# Mutating an antibody Fv against a bacterial SH3 domain-containing protein

The starting design is an antibody Fv that sits across an SH3 domain-containing protein from Gammaproteobacteria, its heavy chain mainly on loops and its light chain mainly on strands.

Target: MQFLVINPHSSQYPNPIQFNAGEQVSLGVEDTEFPGWVRTTTGDGNQGWAPKSYFRVENGEAIALCDYSARELDTQVGEHLTLKQSLLGWGWVENAQGERGWVPLNTLKMAG

Starting design: VH: QITLKESGPTLVKPTQTLTLTCTVSGFSLTSASVHWIRQPPGKALEWLGVIFTSGYTEYNAAFMSRLTITKDNSKNQVVLTMNNMDPVDTATYYCARWLGMLNKKNYWGQGTLVTVSS VL: DIQMTQSPSSLSASVGDRVTITCKASQDISAFLAWYQQKPGKAPKLLIYDNSKLQTGVPDRFSGSGYGTDFTFTISSLQPEDIATYFCQQEAEYPLTFGQGTKLEIK

The predicted pose of the binder on its target:
Amino acid sequence: MQFLVINPHSSQYPNPIQFNAGEQVSLGVEDTEFPGWVRTTTGDGNQGWAPKSYFRVENGEAIALCDYSARELDTQVGEHLTLKQSLLGWGWVENAQGERGWVPLNTLKMAG
Amino acid sequence: QITLKESGPTLVKPTQTLTLTCTVSGFSLTSASVHWIRQPPGKALEWLGVIFTSGYTEYNAAFMSRLTITKDNSKNQVVLTMNNMDPVDTATYYCARWLGMLNKKNYWGQGTLVTVSS
Amino acid sequence: DIQMTQSPSSLSASVGDRVTITCKASQDISAFLAWYQQKPGKAPKLLIYDNSKLQTGVPDRFSGSGYGTDFTFTISSLQPEDIATYFCQQEAEYPLTFGQGTKLEIK
Repeated sequence: MQFLVINPHSSQYPNPIQFNAGEQVSLGVEDTEFPGWVRTTTGDGNQGWAPKSYFRVENGEAIALCDYSARELDTQVGEHLTLKQSLLGWGWVENAQGERGWVPLNTLKMAG
Repeated sequence: QITLKESGPTLVKPTQTLTLTCTVSGFSLTSASVHWIRQPPGKALEWLGVIFTSGYTEYNAAFMSRLTITKDNSKNQVVLTMNNMDPVDTATYYCARWLGMLNKKNYWGQGTLVTVSS
Repeated sequence: DIQMTQSPSSLSASVGDRVTITCKASQDISAFLAWYQQKPGKAPKLLIYDNSKLQTGVPDRFSGSGYGTDFTFTISSLQPEDIATYFCQQEAEYPLTFGQGTKLEIK
């Protein structure tokens, strides 16, 4: 599904977190502007945000249920993107160069 | 330019209800959350609660029996209501926008001192 | 609730000195820690988030380190404008909780 960028996005996470299913992480508070996203520290000590639903929490330990990358894309107004997945106010998109990453859905509008 | 400003009474009598209004500018309450924090004179900051973009609220359990946070998105206002004020509630009250996924900065209002005395 | 305990409560140092302040959490908070500067009559200013990341516009003489329960805030070369109270804050769970502060004075 094609979308048009109506507001630019600039990533604030130049070293995005990633994890594979089965990895243990540490979770912090939920984001209050994008509910359902939680602060996440991966085993290498790196920090970012991930969907709360991607984890099983048992005895205070959070275990990843799936593979995940927190990579974001930088975008410019007028750029066309293909939406691959939407989740909790964010879209996993692909640009014309084949690069993939998260962008806020409110920076996009459906291309007619 | 993001700004927040607290307004309301600066003097409240014990047992009265405090109502403070946080007026925001430079962002929309449909896409941002607002926290309330207070600081008693000479003491540590105390987090009171937050209203999420969705309107869901999270309160500090120490205050939740007498604390309500509401908002009016169209008026750019977030309202703190605290019942049954006591002299120990004397503090500077701040509203703030906290860092999150998009916003990497904390923005604080200037604060308003509320004195609770007879 | 997670209790944050700072040390020392006050500190006096000379311009150019290395200053170190510690913060202890009552439970493991991984790296979900921030450091603030507060000058009299002003709202707090965020210096460091996620334990070690400098907020935009903050001089690199400020740094943070640690993991789990023990955290350190450092000013590598103290400047006259650094007179303030400094405190830590955890973001591992609600309620957000703050250290009691360290008052820093210049000799």

Numbering is sequential along each chain. All three heavy-chain CDRs meet the target loop from D31 to P35, and CDR-H3 also reaches the target's W37, W49 and W90. Light-chain F32 lies across the strands, and light-chain D50 and E91 pair with target R39. All structures and binding effects here are predicted from modelled interfaces, not measured. Each mutant is built on and compared with the working design, the best so far.

## Heavy-chain F52S and M101L

Do F52S and M101L leave binding intact? No, they impair predicted binding. In CDR-H2, serine keeps target T32 but loses P35, and heavy-chain T53 loses its backbone hydrogen bond to that threonine. In CDR-H3, leucine keeps methionine's aromatic neighbours but stops packing against target D31. Either mutation could be responsible.

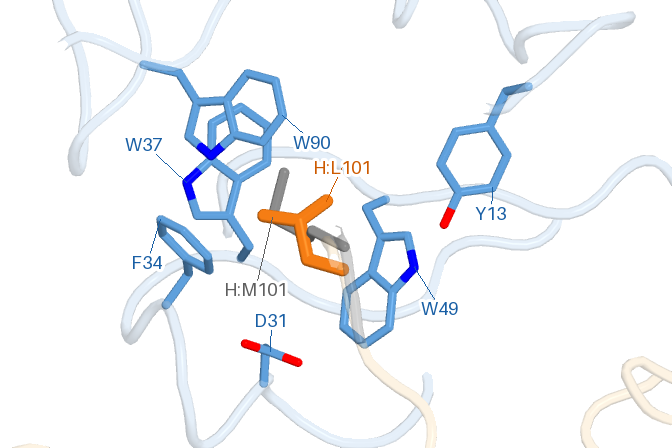
Heavy-chain M101L, with the old side chain gray, the new one orange, and target residues including D31, F34 and W49 blue. These views use one predicted model apiece and draw its polar contacts as dashes; only those that persist from model to model count as bonds in the text.

## Heavy-chain M101R

If we make M101R, do we lose affinity? No, we gain predicted affinity, and the mutation is kept. Like methionine, arginine lies against target W37, W49 and W90, but it adds a salt bridge to target E72. A long side chain with a positive tip probably suits this mix of aromatic rings and acid.

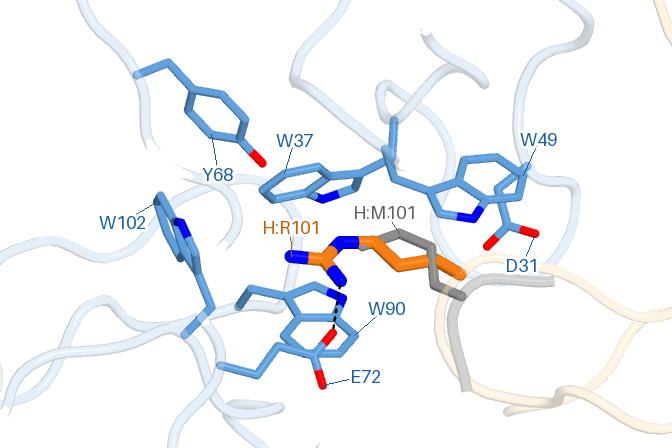
Heavy-chain M101R with target W37, W49, E72 and W90.

## Heavy-chain R97A

Does R97A improve binding to the target? No, it makes predicted binding much worse. This CDR-H3 arginine forms a salt bridge with target E33, which alanine cannot do. That is the likely cost, though the mutant cannot be placed reliably on the target.

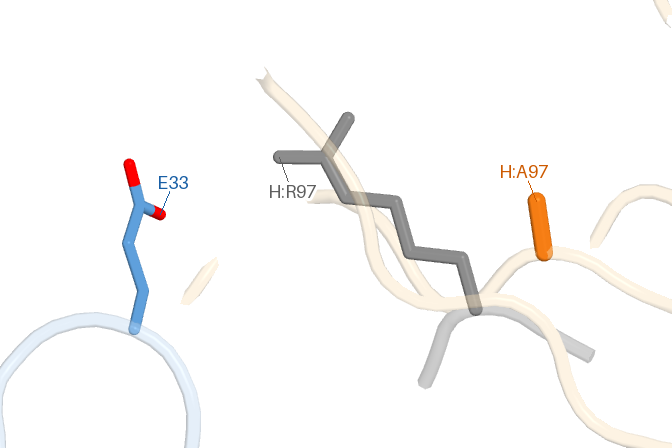
Heavy-chain R97A with target E33.

## Light-chain Y94L

What consequence does Y94L have for binding? Predicted binding becomes weaker. The CDR-L3 tyrosine rests on target V29 and hydrogen-bonds to the backbone of target E30. Leucine, shorter and nonpolar, only grazes the valine. Those losses seem to outweigh new backbone bonds elsewhere.

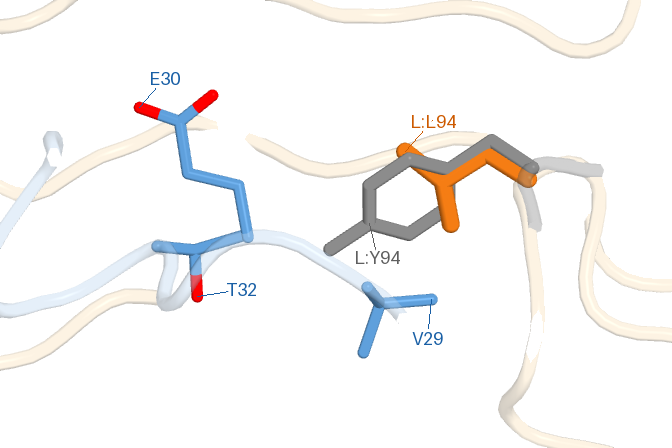
Light-chain Y94L with target V29, E30 and T32.

## Heavy-chain L99Y

Does L99Y leave binding intact? No, it impairs modelled binding. The CDR-H3 leucine hardly reaches target R39, whereas tyrosine hydrogen-bonds to it. However, heavy-chain V50 and F52 both lose their packing against target T32, suggesting that the larger ring shifts the hold on that loop.

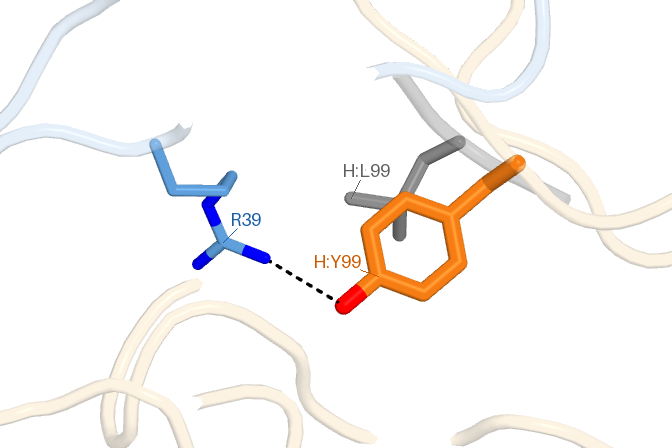
Heavy-chain L99Y with target R39.

## Heavy-chain R101P and light-chain A92K

If we make R101P and A92K, do we lose affinity? Yes, predicted affinity falls sharply, and no dependable binding geometry emerges. Proline cannot replace arginine's salt bridge to target E72, and it constrains the backbone. The CDR-L3 alanine only skims target L27 to V29. Proline is the likelier cause, but this pair cannot establish that.

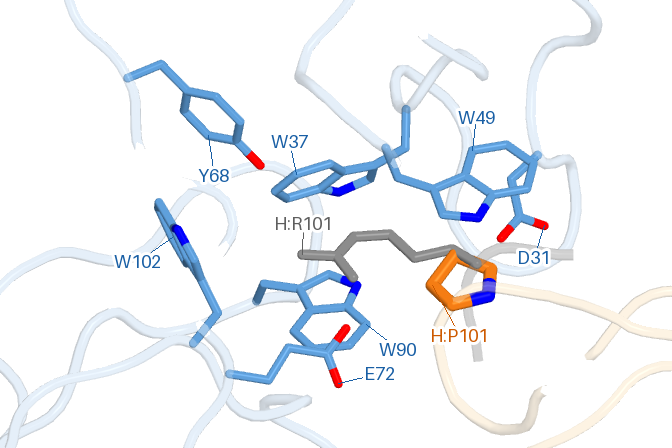
Heavy-chain R101P with target D31, W49, E72 and W90.

## Heavy-chain L102I

Does L102I improve binding? No, it makes predicted binding worse. Both isomers lie against target F34, W90 and P104 from CDR-H3. Light-chain framework residue Y67 loses contact with target T41, but the local contacts do not explain the result.

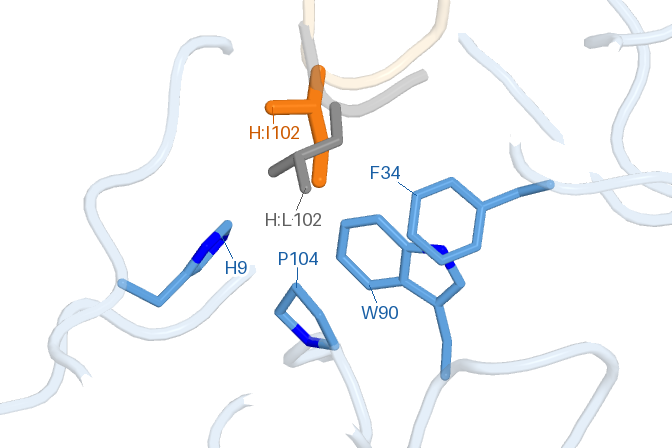
Heavy-chain L102I with target F34, W90 and P104.

## Heavy-chain K104P

What does K104P do to binding? Predicted binding becomes stronger, and the mutation joins the working design. Proline gives up lysine's hydrogen bond to target Y13 but still rests against target Q12 and Y13. Heavy-chain G100 gains a backbone bond to that tyrosine, heavy-chain N103 meets target Q12, and light-chain K53 bonds to target N46. Proline may hold CDR-H3 in a helpful shape.

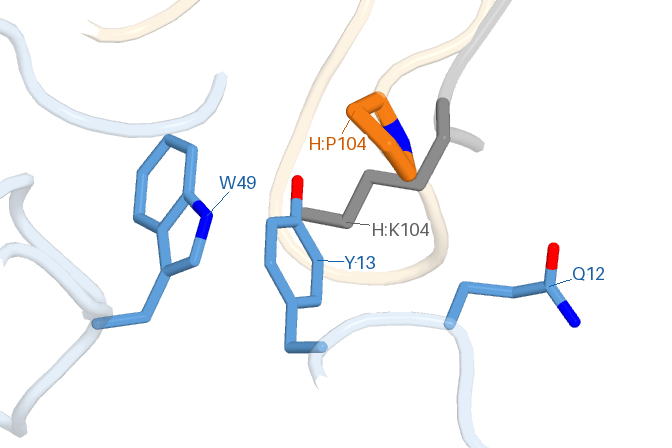
Heavy-chain K104P with target Q12, Y13 and W49.

## Light-chain K53L

Does K53L leave binding intact? No, it severely impairs predicted binding. The CDR-L2 lysine hydrogen-bonds to target N46 and the backbone of target Q47, while leucine finds no lasting contact. The cost could reflect those lost bonds, leucine's branched shape, or both.

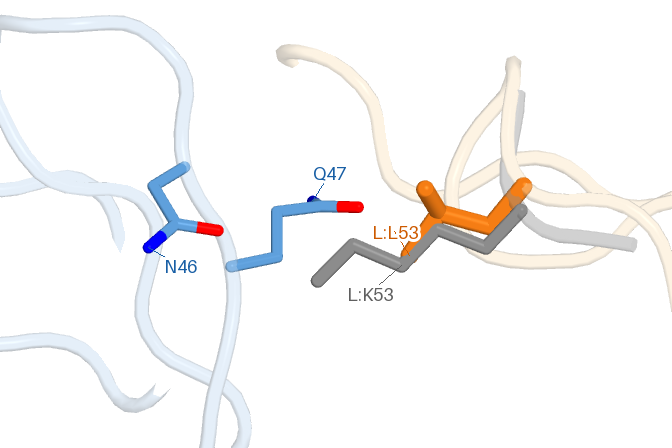
Light-chain K53L with target N46 and Q47.

## Light-chain A92K and Y94R

If we make A92K and Y94R, do we lose affinity? No, predicted affinity rises, and both are carried forward. Lysine turns alanine's glancing contact into hydrogen bonds with the target backbone at L27 and V29. Arginine gives up tyrosine's packing against target V29 but keeps the bond to target E30. Long hydrogen-bond donors seem to suit this exposed backbone, though neither mutation can be credited alone.

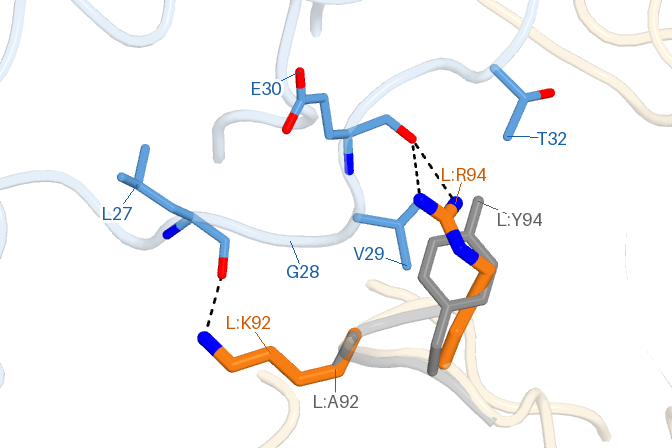
Light-chain A92K and Y94R with target L27, G28, V29 and E30.

## Heavy-chain S33G and V50I

Do S33G and V50I improve binding? No, they make computed binding much worse. In CDR-H1, glycine loses serine's hydrogen bonds to target T32 and E33. In CDR-H2, isoleucine touches target T32 as valine does, but heavy-chain T53 loses its hold on the loop. Added flexibility, added bulk or both may unsettle this patch.

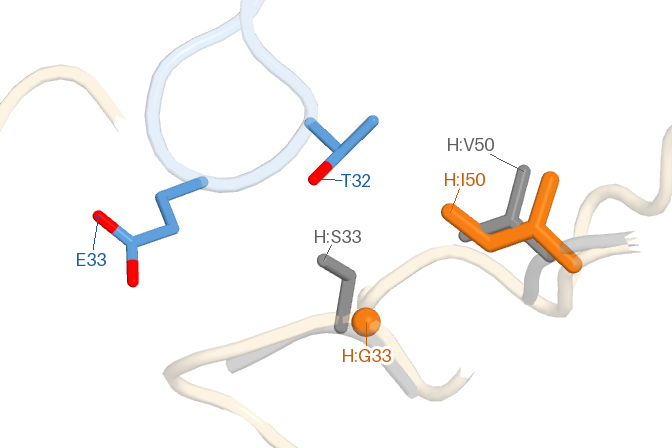
Heavy-chain S33G and V50I with target T32 and E33.

## Heavy-chain F52R and R101M

What consequence do F52R and R101M have? Predicted binding becomes weaker. Restoring methionine keeps the aromatic contacts but removes the salt bridge to target E72, consistent with the earlier preference for arginine. F52R may contribute too: packing against target P35 disappears, and heavy-chain T53 loses its bonds to target T32 and E33.

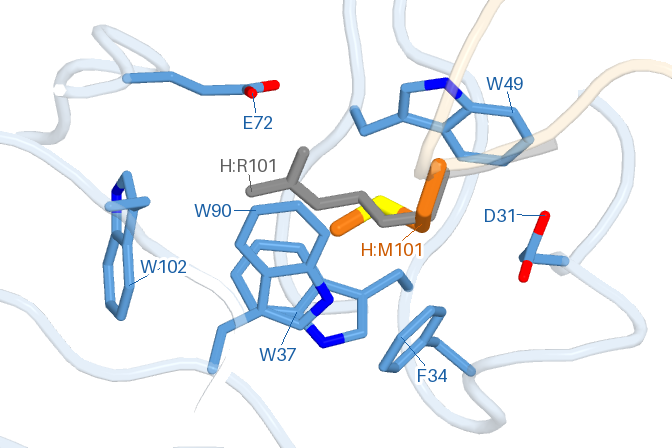
Heavy-chain R101M with target F34, W37, W49, E72 and W90.

## Light-chain K53M

Does K53M leave binding intact? Yes, predicted binding is essentially untouched, and the working design keeps lysine. Methionine loses the bonds to target N46 and Q47 and only brushes target P14, while light-chain A31 gains a possibly compensating backbone bond to target Q47. Lost lysine bonds alone therefore seem insufficient to explain K53L, although that mutant has a different CDR-L3.

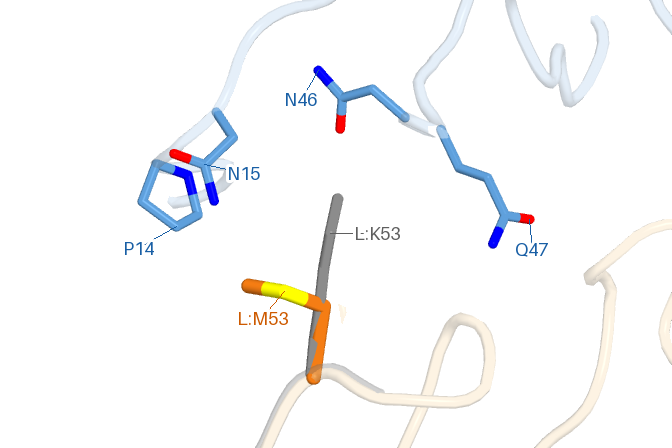
Light-chain K53M with target P14, N46 and Q47.

## Heavy-chain L102K and light-chain S30A

If we make L102K and S30A, do we lose affinity? Yes, predicted affinity falls steeply. Lysine touches target W90 and P104 but brings a charge to a largely nonpolar patch. In CDR-L1, alanine loses serine's hydrogen bond to target T41. Heavy-chain N103 also loses target Q12 and Y13. The two mutations' effects cannot be separated.

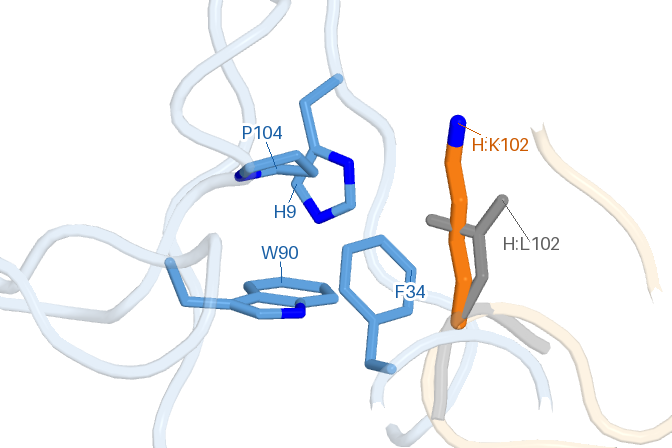
Heavy-chain L102K with target H9, F34, W90 and P104.

## Heavy-chain G100W

Does G100W improve binding? No, it makes predicted binding far worse. The CDR-H3 glycine bonds through its backbone to target Y13 and W49. Tryptophan adds packing against target V29 and W49 but loses the bond to the latter, and heavy-chain T53 and N103 lose bonds too. The large ring probably displaces the surrounding loops.

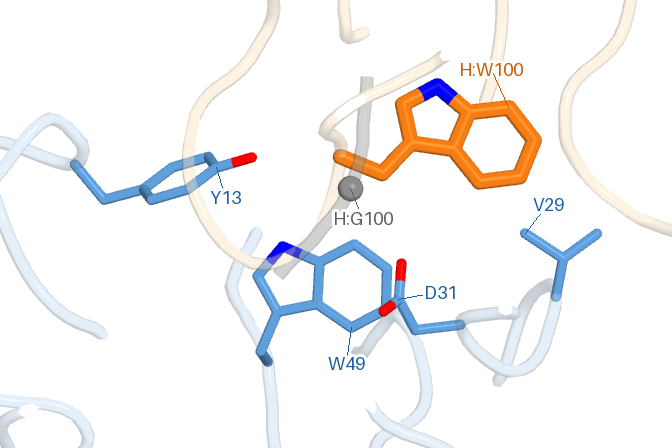
Heavy-chain G100W with target Y13, V29, D31 and W49.

## Heavy-chain F52N and R97H

How do F52N and R97H affect binding? Modelled binding becomes much weaker. Asparagine keeps target T32 but loses P35, and heavy-chain T53 again loses its hydrogen bonds. Histidine, shorter than arginine and mostly neutral, makes no salt bridge to target E33. This echoes R97A, though both mutations may matter.

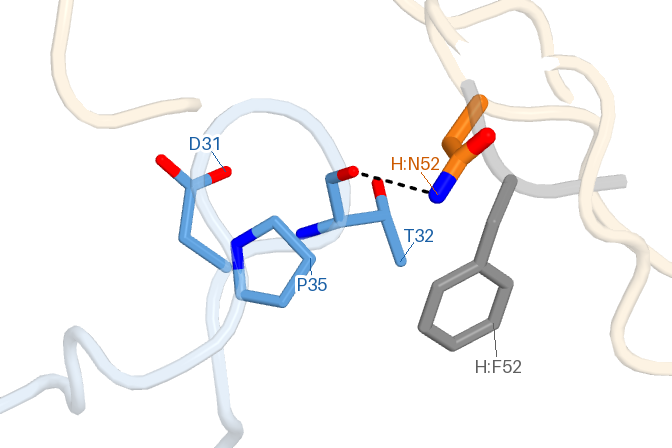
Heavy-chain F52N with target D31, T32 and P35.

## Heavy-chain R101M and light-chain E91Y

Do R101M and E91Y leave binding intact? No, they greatly impair predicted binding. Methionine again forfeits the salt bridge to target E72. In CDR-L3, tyrosine keeps glutamate's backbone bond to target V29 and adds packing there, but heavy-chain G100 and N103 lose bonds to target W49 and Y13, respectively. Tyrosine may disturb CDR-H3, though its share is uncertain.

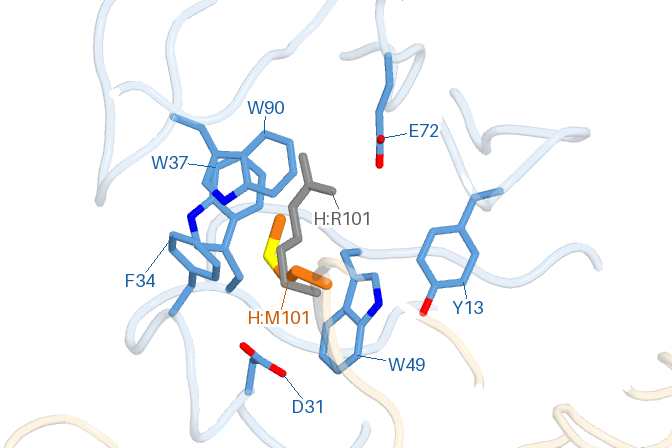
Heavy-chain R101M with target Y13, D31, W49, E72 and W90.

## The resulting design and what the target wants

The best design carries heavy-chain M101R and K104P with light-chain A92K and Y94R. It is predicted to bind far better than the starting design, and its interface is modelled with confidence.

Final design: VH: QITLKESGPTLVKPTQTLTLTCTVSGFSLTSASVHWIRQPPGKALEWLGVIFTSGYTEYNAAFMSRLTITKDNSKNQVVLTMNNMDPVDTATYYCARWLGRLNPKNYWGQGTLVTVSS VL: DIQMTQSPSSLSASVGDRVTITCKASQDISAFLAWYQQKPGKAPKLLIYDNSKLQTGVPDRFSGSGYGTDFTFTISSLQPEDIATYFCQQEKERPLTFGQGTKLEIK

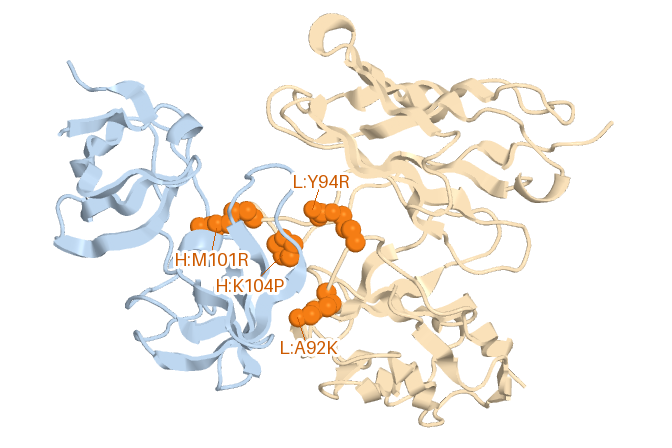
The whole final complex, with the target pale blue, the binder pale orange and side chains that differ from the start as orange spheres.

On the heavy chain, the predictions favor two arginines: R97 for target E33, and R101 for target E72 and the nearby tryptophans. They favor keeping S33, V50, F52 and T53 around target T32, although the evidence there comes from contacts and paired mutations. CDR-H3 does best with a small glycine at 100, a nonpolar leucine at 102 and a rigid proline at 104.

On the light chain, the predictions favor K92 and R94 together as long donors to the target backbone. Aromatic F32, acidic D50 and the hydroxyl of S30 hold the target's strands in the model, though none is tested alone. Position 53 accepts unbranched lysine or methionine.

The predictions argue against shortening either heavy-chain arginine, placing large rings at heavy-chain 99 or 100, and putting leucine at light-chain 53 or 94. A new contact seems to be worth little if it loosens the heavy chain's hold on target T32 and E33.